Mutations in a nanobody designed against a bacterial DinB-like domain-containing protein

Target sequence: MDTFQDLLADGFSRVEEGVGAVLDGMSPEQLRWRPDDEANPVGWLLWHLLRQQDAQLAQLSGEDQAWDQGWSERLDLPYPPDAMGYGQDPEEVGRFELSDPDLLVGYAGAVHELTRRLVAGLDAQEMERVLDDSFDPPVTVGVRVFSVLEDAIKHLGQAEYVKGLAQRA

Starting nanobody, numbered sequentially along the chain: EVQLVESGGGVVQPGGSLRLSCAASGSITSHNVVAWYRQAPGKQRELVALIPPYGIPFSADSVKGRFTISRVNAKDTVYLQMNSLRPEDTALYYCYMEESEILGDLNYWGQGTLVTVSS

Modelled complex:
Amino acid sequence: MDTFQDLLADGFSRVEEGVGAVLDGMSPEQLRWRPDDEANPVGWLLWHLLRQQDAQLAQLSGEDQAWDQGWSERLDLPYPPDAMGYGQDPEEVGRFELSDPDLLVGYAGAVHELTRRLVAGLDAQEMERVLDDSFDPPVTVGVRVFSVLEDAIKHLGQAEYVKGLAQRA
Amino acid sequence: EVQLVESGGGVVQPGGSLRLSCAASGSITSHNVVAWYRQAPGKQRELVALIPPYGIPFSADSVKGRFTISRVNAKDTVYLQMNSLRPEDTALYYCYMEESEILGDLNYWGQGTLVTVSS
Repeated sequence: MDTFQDLLADGFSRVEEGVGAVLDGMSPEQLRWRPDDEANPVGWLLWHLLRQQDAQLAQLSGEDQAWDQGWSERLDLPYPPDAMGYGQDPEEVGRFELSDPDLLVGYAGAVHELTRRLVAGLDAQEMERVLDDSFDPPVTVGVRVFSVLEDAIKHLGQAEYVKGLAQRA
Repeated sequence: EVQLVESGGGVVQPGGSLRLSCAASGSITSHNVVAWYRQAPGKQRELVALIPPYGIPFSADSVKGRFTISRVNAKDTVYLQMNSLRPEDTALYYCYMEESEILGDLNYWGQGTLVTVSS
């Protein structure tokens, strides 16, 4: 048991809880609300953070993404099935629409279960394992998982900010 | 402002190989997303391969095992190695870089380099 493993587990628990807290009380209309034509709405931000967490951690564990196990079909977003948000222009982002916000809560739960399984297997040796030594310093499993957490928290913070704007609009 | 300039496109026979390069005028860091997209005539632009921040590369299913994205941050350059090329790989290939901002993302696109696969 090491402190870094416990902190990663705690961090990802806060991501799942934070997604739920943001979504609480939001209508489909509020999920797609934008402060301007260039901004990312709450629904897109939460979907994007979950997609990147799902894809990156599933790749590390060797599991299939939760997205590919029914969640793509359930959310039925107006995007290609393999979309993650990367490379979408403001018009594509603006097409975000989700009829039932609780589907994002369900997806967040599925992504969290995959995350819990991965983190439970991260002992000190596994965290130190080099994934890509073309970087300086090399990218290890621990660095990769921390980077996933960092990106998720950043997008969650963006979603919290946009929610606040939407509620005051 | 970052400018992206692709090179290395051309005409190649089926089964051949090409290596695309993308030179950035500004710095590329491990915090940036880098990617290659392509657009065939009459089709929507589609992701080919992507490297997330500090992440393992992803490739689209249609090119998995044949195309490899890589980056050399010290040279501000992104590459796409394309092997076992097929006629359906014919497209305009775009380099892409992304920076995250508080309200939205900054997206940078190159002008594209043409790849034609024909006998």

All structures and binding effects here were computed, and however plausible, none was measured.

1. Changing serine 30 to leucine in CDR1 was predicted to be tolerated, ranking about level with the starting design, which remained the reference. Both residues packed against the target's Phe135, and the larger, more hydrophobic leucine found no further partner.

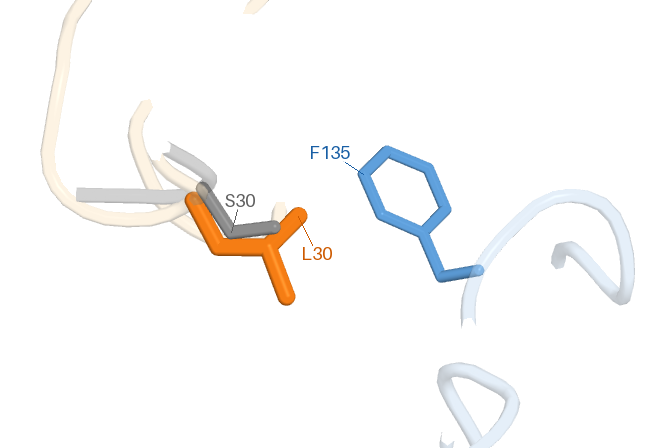
Serine 30 to leucine beside target Phe135, with the old side chain gray, the new one orange and target residues blue. The close-ups each come from a single predicted structure, whose polar contacts are dashed; the text counts only contacts that most of the models share.

2. Proline 52 to leucine and proline 57 to lysine in CDR2, with glycine 104 to tyrosine in CDR3, ranked higher and gave a new reference. Leu52 kept proline's contact with target Gln56 and also reached target Tyr86, whose ring suits a hydrophobic neighbor. Lys57 and Tyr104 only grazed the target, like their predecessors. Leucine's added packing may have helped, but no mutation could be credited individually.

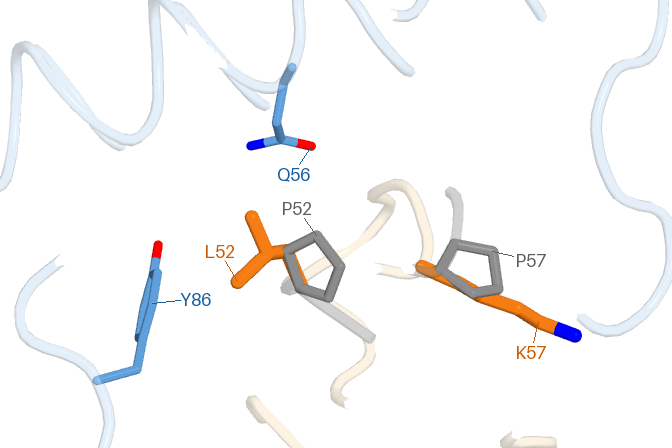
Proline 52 to leucine and proline 57 to lysine, with target Gln56 and Tyr86.

3. Asparagine 107 to arginine in CDR3 was predicted to strengthen binding and was carried forward. Asparagine had scarcely reached target Gln88, whereas the longer arginine packed against it and hydrogen-bonded to its backbone. The nanobody's Glu98 also gained a hydrogen bond to the backbone of target Gly87. Better anchoring of this loop probably explained the gain.

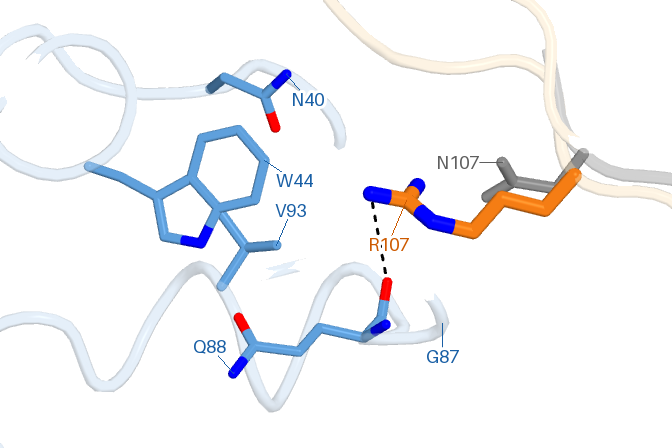
Asparagine 107 to arginine, with target Gly87, Gln88 and nearby residues.

4. Tyrosine 54 to tryptophan in CDR2 left the ranking about the same and was not kept. Tyrosine had rested on target Ser147. Tryptophan added packing on target Val139 and Val143 and a backbone hydrogen bond to Arg144, yet these brought no clear benefit.

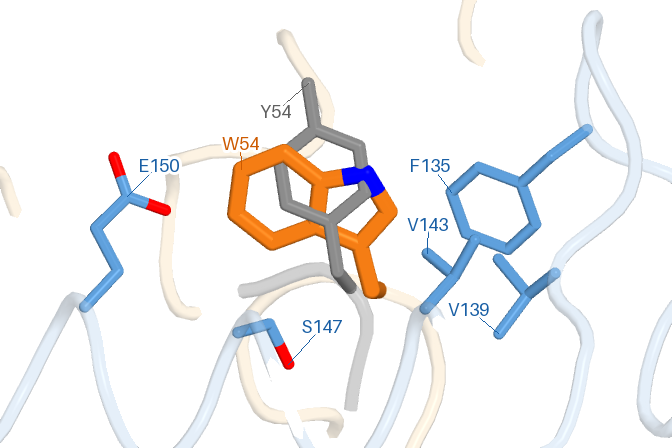
Tyrosine 54 to tryptophan near target Val139, Val143 and Ser147.

5. Leucine 52 to glutamate was predicted to be damaging, so leucine stayed. Glutamate still packed on target Tyr86 and now hydrogen-bonded to it, but lost target Gln56 and sat close to target Asp151. Repulsion between the carboxylates plausibly outweighed both that bond and new contacts from the nanobody's Tyr104 to target Asp36 and Glu38.

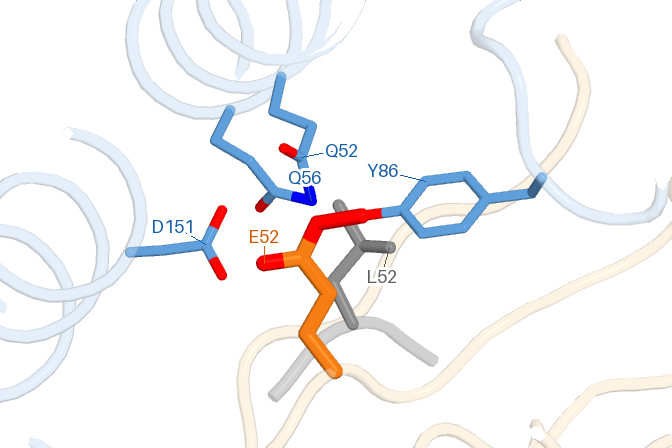
Leucine 52 to glutamate, with target Gln56, Tyr86 and Asp151.

6. With isoleucine 56 to alanine in CDR2, the mutant ranked far higher and became the reference. Alanine kept the packing on target Gln56 and Arg144 but lost the backbone hydrogen bond to Gln56, while the nanobody's Phe58 took over the contact with target Gln59. The nanobody also lost Gly55's backbone bond to target Arg144 and Arg71's packing on target Phe135. These contacts did not explain so large a gain, although the branched isoleucine may have crowded the site.

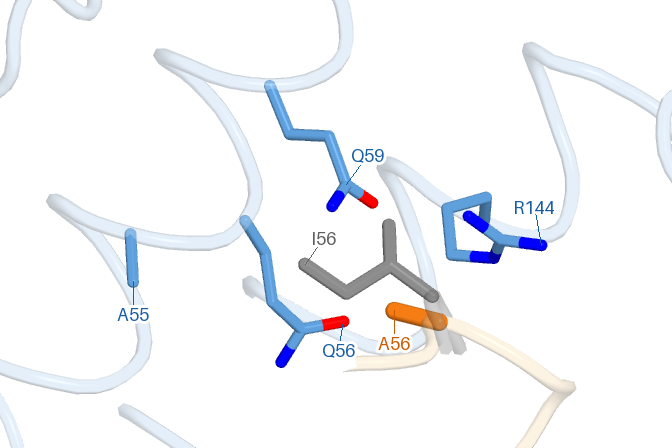
Isoleucine 56 to alanine among target Ala55, Gln56, Gln59 and Arg144.

7. Tyrosine 54 to tryptophan, now on the Ala56 reference, was predicted to be neutral and was not adopted. This time tyrosine already reached target Val139 and Val143, while tryptophan kept only the Ser147 packing and the backbone bond to Arg144. In neither background did the valine contacts track the ranking.

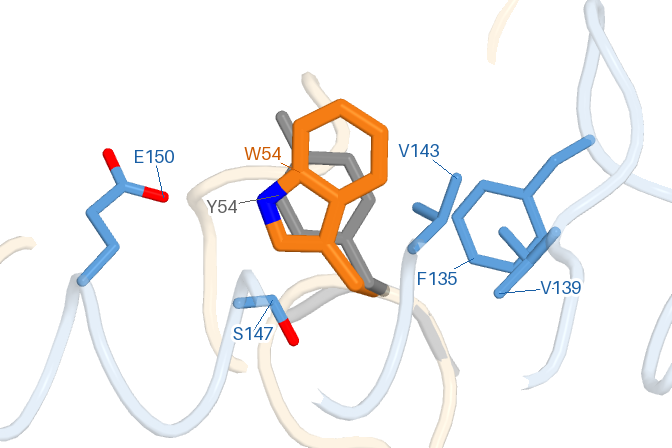
Tyrosine 54 to tryptophan, with target Phe135, Val139, Val143 and Ser147.

8. Aspartate 105 to threonine in CDR3 was predicted to be advantageous and joined the reference. Both residues hydrogen-bonded to target Asn40. In the mutant, the nanobody's Tyr104 also packed on and hydrogen-bonded to target Asp36, and its Glu98 packed on target Tyr86. Shedding a negative charge may have let CDR3 settle against the acidic loop bearing Asp36 and Glu38.

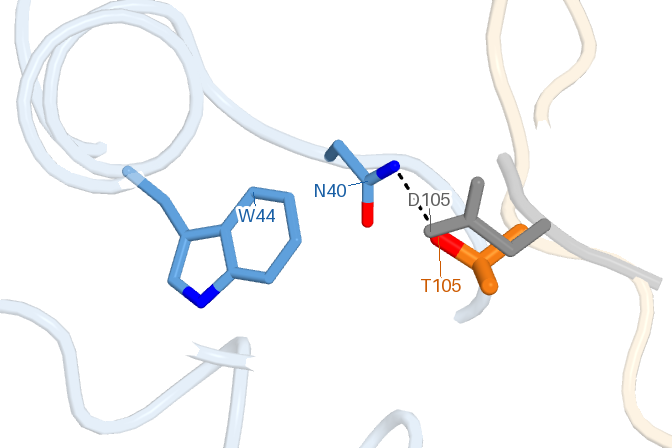
Aspartate 105 to threonine beside target Asn40 and Trp44.

9. Glycine 55 to glutamate in CDR2 made little difference to predicted binding, and glycine was retained. It had only skimmed target Asp132, Phe135 and Arg144. Glutamate packed on Phe135 but brought its charge near Asp132, effects that may have canceled.

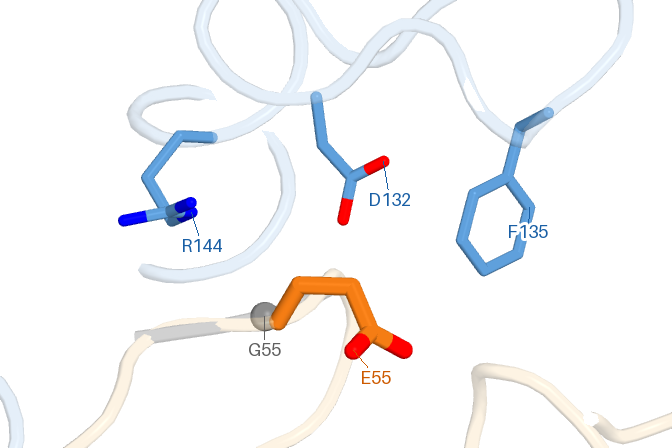
Glycine 55 to glutamate, with target Asp132, Phe135 and Arg144.

10. The mutant carrying histidine 31 to tyrosine in CDR1 ranked alongside the reference and did not replace it. Tyrosine, also able to donate a hydrogen bond, preserved histidine's bond to target Glu150. Its extra packing on that residue had no evident effect.

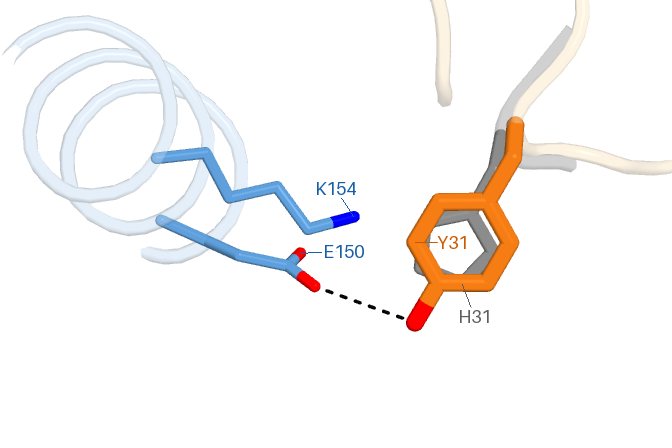
Histidine 31 to tyrosine near target Glu150 and Lys154.

11. Combining leucine 52 to isoleucine, leucine 103 to alanine and arginine 107 to threonine was predicted to weaken binding greatly, and the reference stood. Ile52 kept leucine's partners. In CDR3, Ala103 lost the packing on target Pro35 and Tyr161 and the backbone pairing with Asn40, while Thr107 let go of target Gln88, Asp89 and Pro90. Hydrogen bonds from the nanobody's Tyr37 and Ser100 disappeared, and its Asp61 and Glu101 approached target Asp82 and Asp151, respectively. Shortening both CDR3 side chains probably unseated the nanobody, though no mutation was isolated.

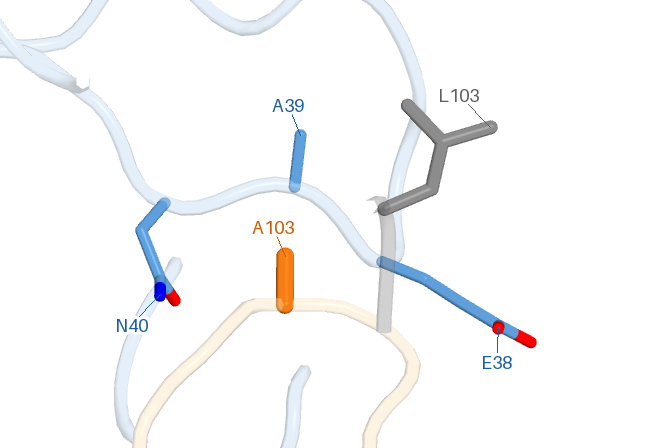
Leucine 103 to alanine near target Glu38, Ala39 and Asn40, with the old nanobody overlaid on the new pose.

12. Leucine 50 to methionine, tyrosine 54 to phenylalanine and leucine 103 to methionine were together predicted to be tolerated, but were not kept. In CDR2, Met50 still packed on target Tyr86, and Phe54 retained tyrosine's contacts except target Val143. Met103 preserved leucine's interactions and extended to target Ala39, Val162 and Leu165. Similar hydrophobic side chains seemed sufficient at these sites, with no net gain from the wider reach.

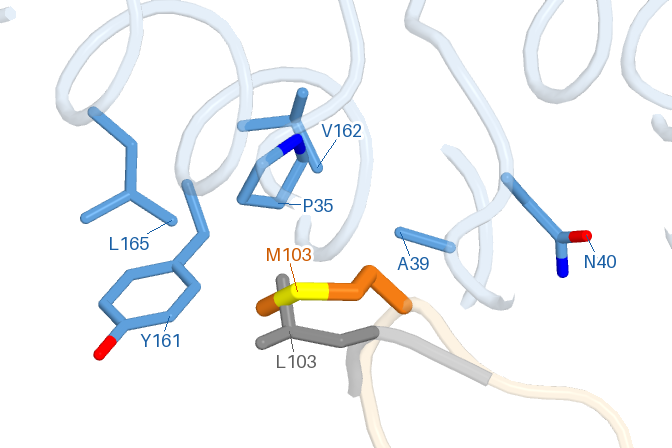
Leucine 103 to methionine among target Pro35, Asn40, Tyr161, Val162 and Leu165.

13. Arginine 107 to histidine ranked about equally, leaving arginine in place. Histidine traded packing on target Asp89 and Pro90 for Gly87 but kept the hydrogen bond to the Gln88 backbone. Both residues that made this bond did well, suggesting it mattered more than a full positive charge.

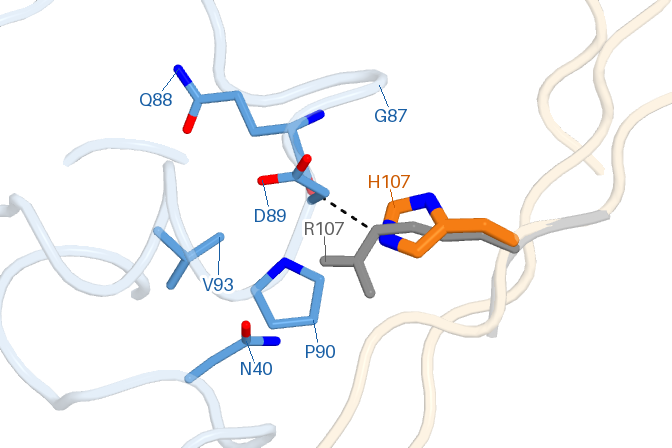
Arginine 107 to histidine along the target loop from Gly87 to Pro90.

14. Predicted binding was essentially unchanged by histidine 31 to leucine, which was not carried forward. Leucine could not hydrogen-bond to target Glu150 and lay only loosely against it and Lys154. Histidine's bond therefore appeared dispensable.

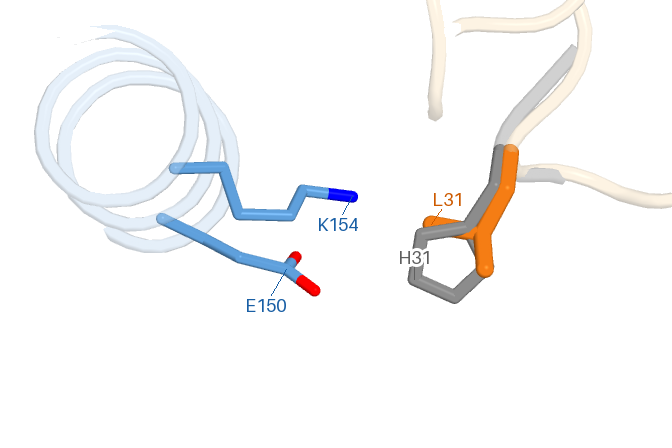
Histidine 31 to leucine, with target Glu150 and Lys154.

15. A mutant with valine 33 to isoleucine in CDR1, plus glycine 55 to glutamate and phenylalanine 58 to valine in CDR2, was predicted to bind far more weakly and was discarded. Ile33 still met target Tyr86, and Glu55 packed on target Phe135. Val58 lost all of phenylalanine's packing on target Ala55, Gln56, Gln59 and Met84. The nanobody's Ser30, Tyr37 and Tyr54 also lost contacts. Since Glu55 alone had been tolerated, removing the ring was the likeliest cause, though an effect of Ile33 or the combination remained possible.

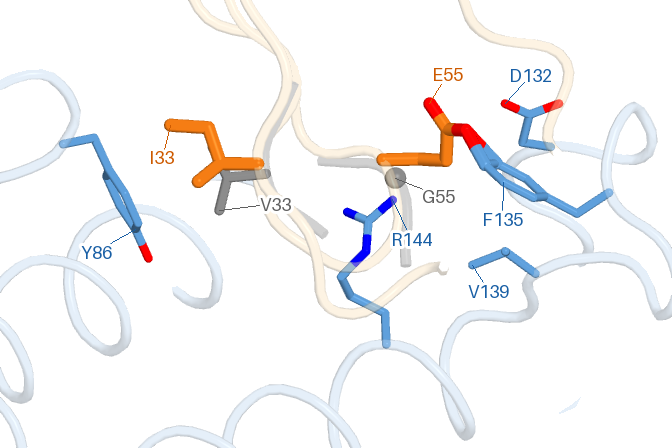
Glycine 55 to glutamate and valine 33 to isoleucine, with target Tyr86, Asp132 and Phe135.

The best design was mutant 8, carrying Leu52, Ala56, Lys57, Tyr104, Thr105 and Arg107. It ranked far higher than the start, and its interface was predicted with confidence.

Final sequence: EVQLVESGGGVVQPGGSLRLSCAASGSITSHNVVAWYRQAPGKQRELVALILPYGAKFSADSVKGRFTISRVNAKDTVYLQMNSLRPEDTALYYCYMEESEILYTLRYWGQGTLVTVSS

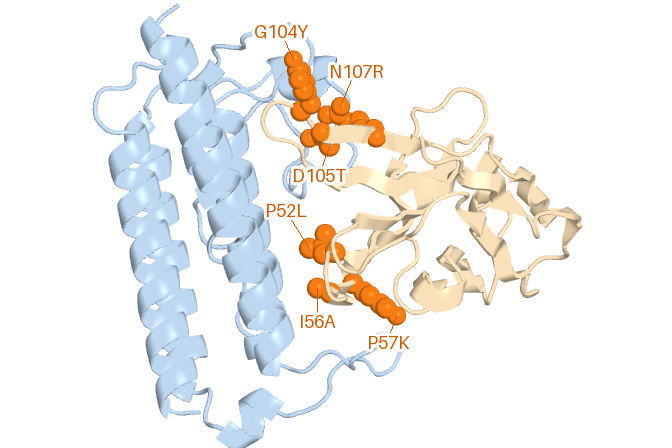
The final complex, with the target pale blue, the nanobody pale orange and side chains differing from the start as orange spheres.

Overall, the predictions favored hydrophobic residues at nanobody positions 33, 50 and 52 around target Tyr86, with framework Tyr37 bonding to its backbone. They favored small alanine at 56 and, less certainly, an aromatic ring at 58 against target Ala55, Gln56, Gln59 and Met84. Position 54 accepted each aromatic tried, while 30, 31 and 55 were permissive. In CDR3, the preferred designs had leucine or methionine at 103 against target Pro35 and Tyr161, neutral threonine at 105 by target Asn40, and a donor at 107 that reached the target's Gln88 backbone. The predictions argued against acidic residues at 52 and 105, isoleucine at 56 and, on evidence from combined mutations only, short side chains at 58, 103 and 107.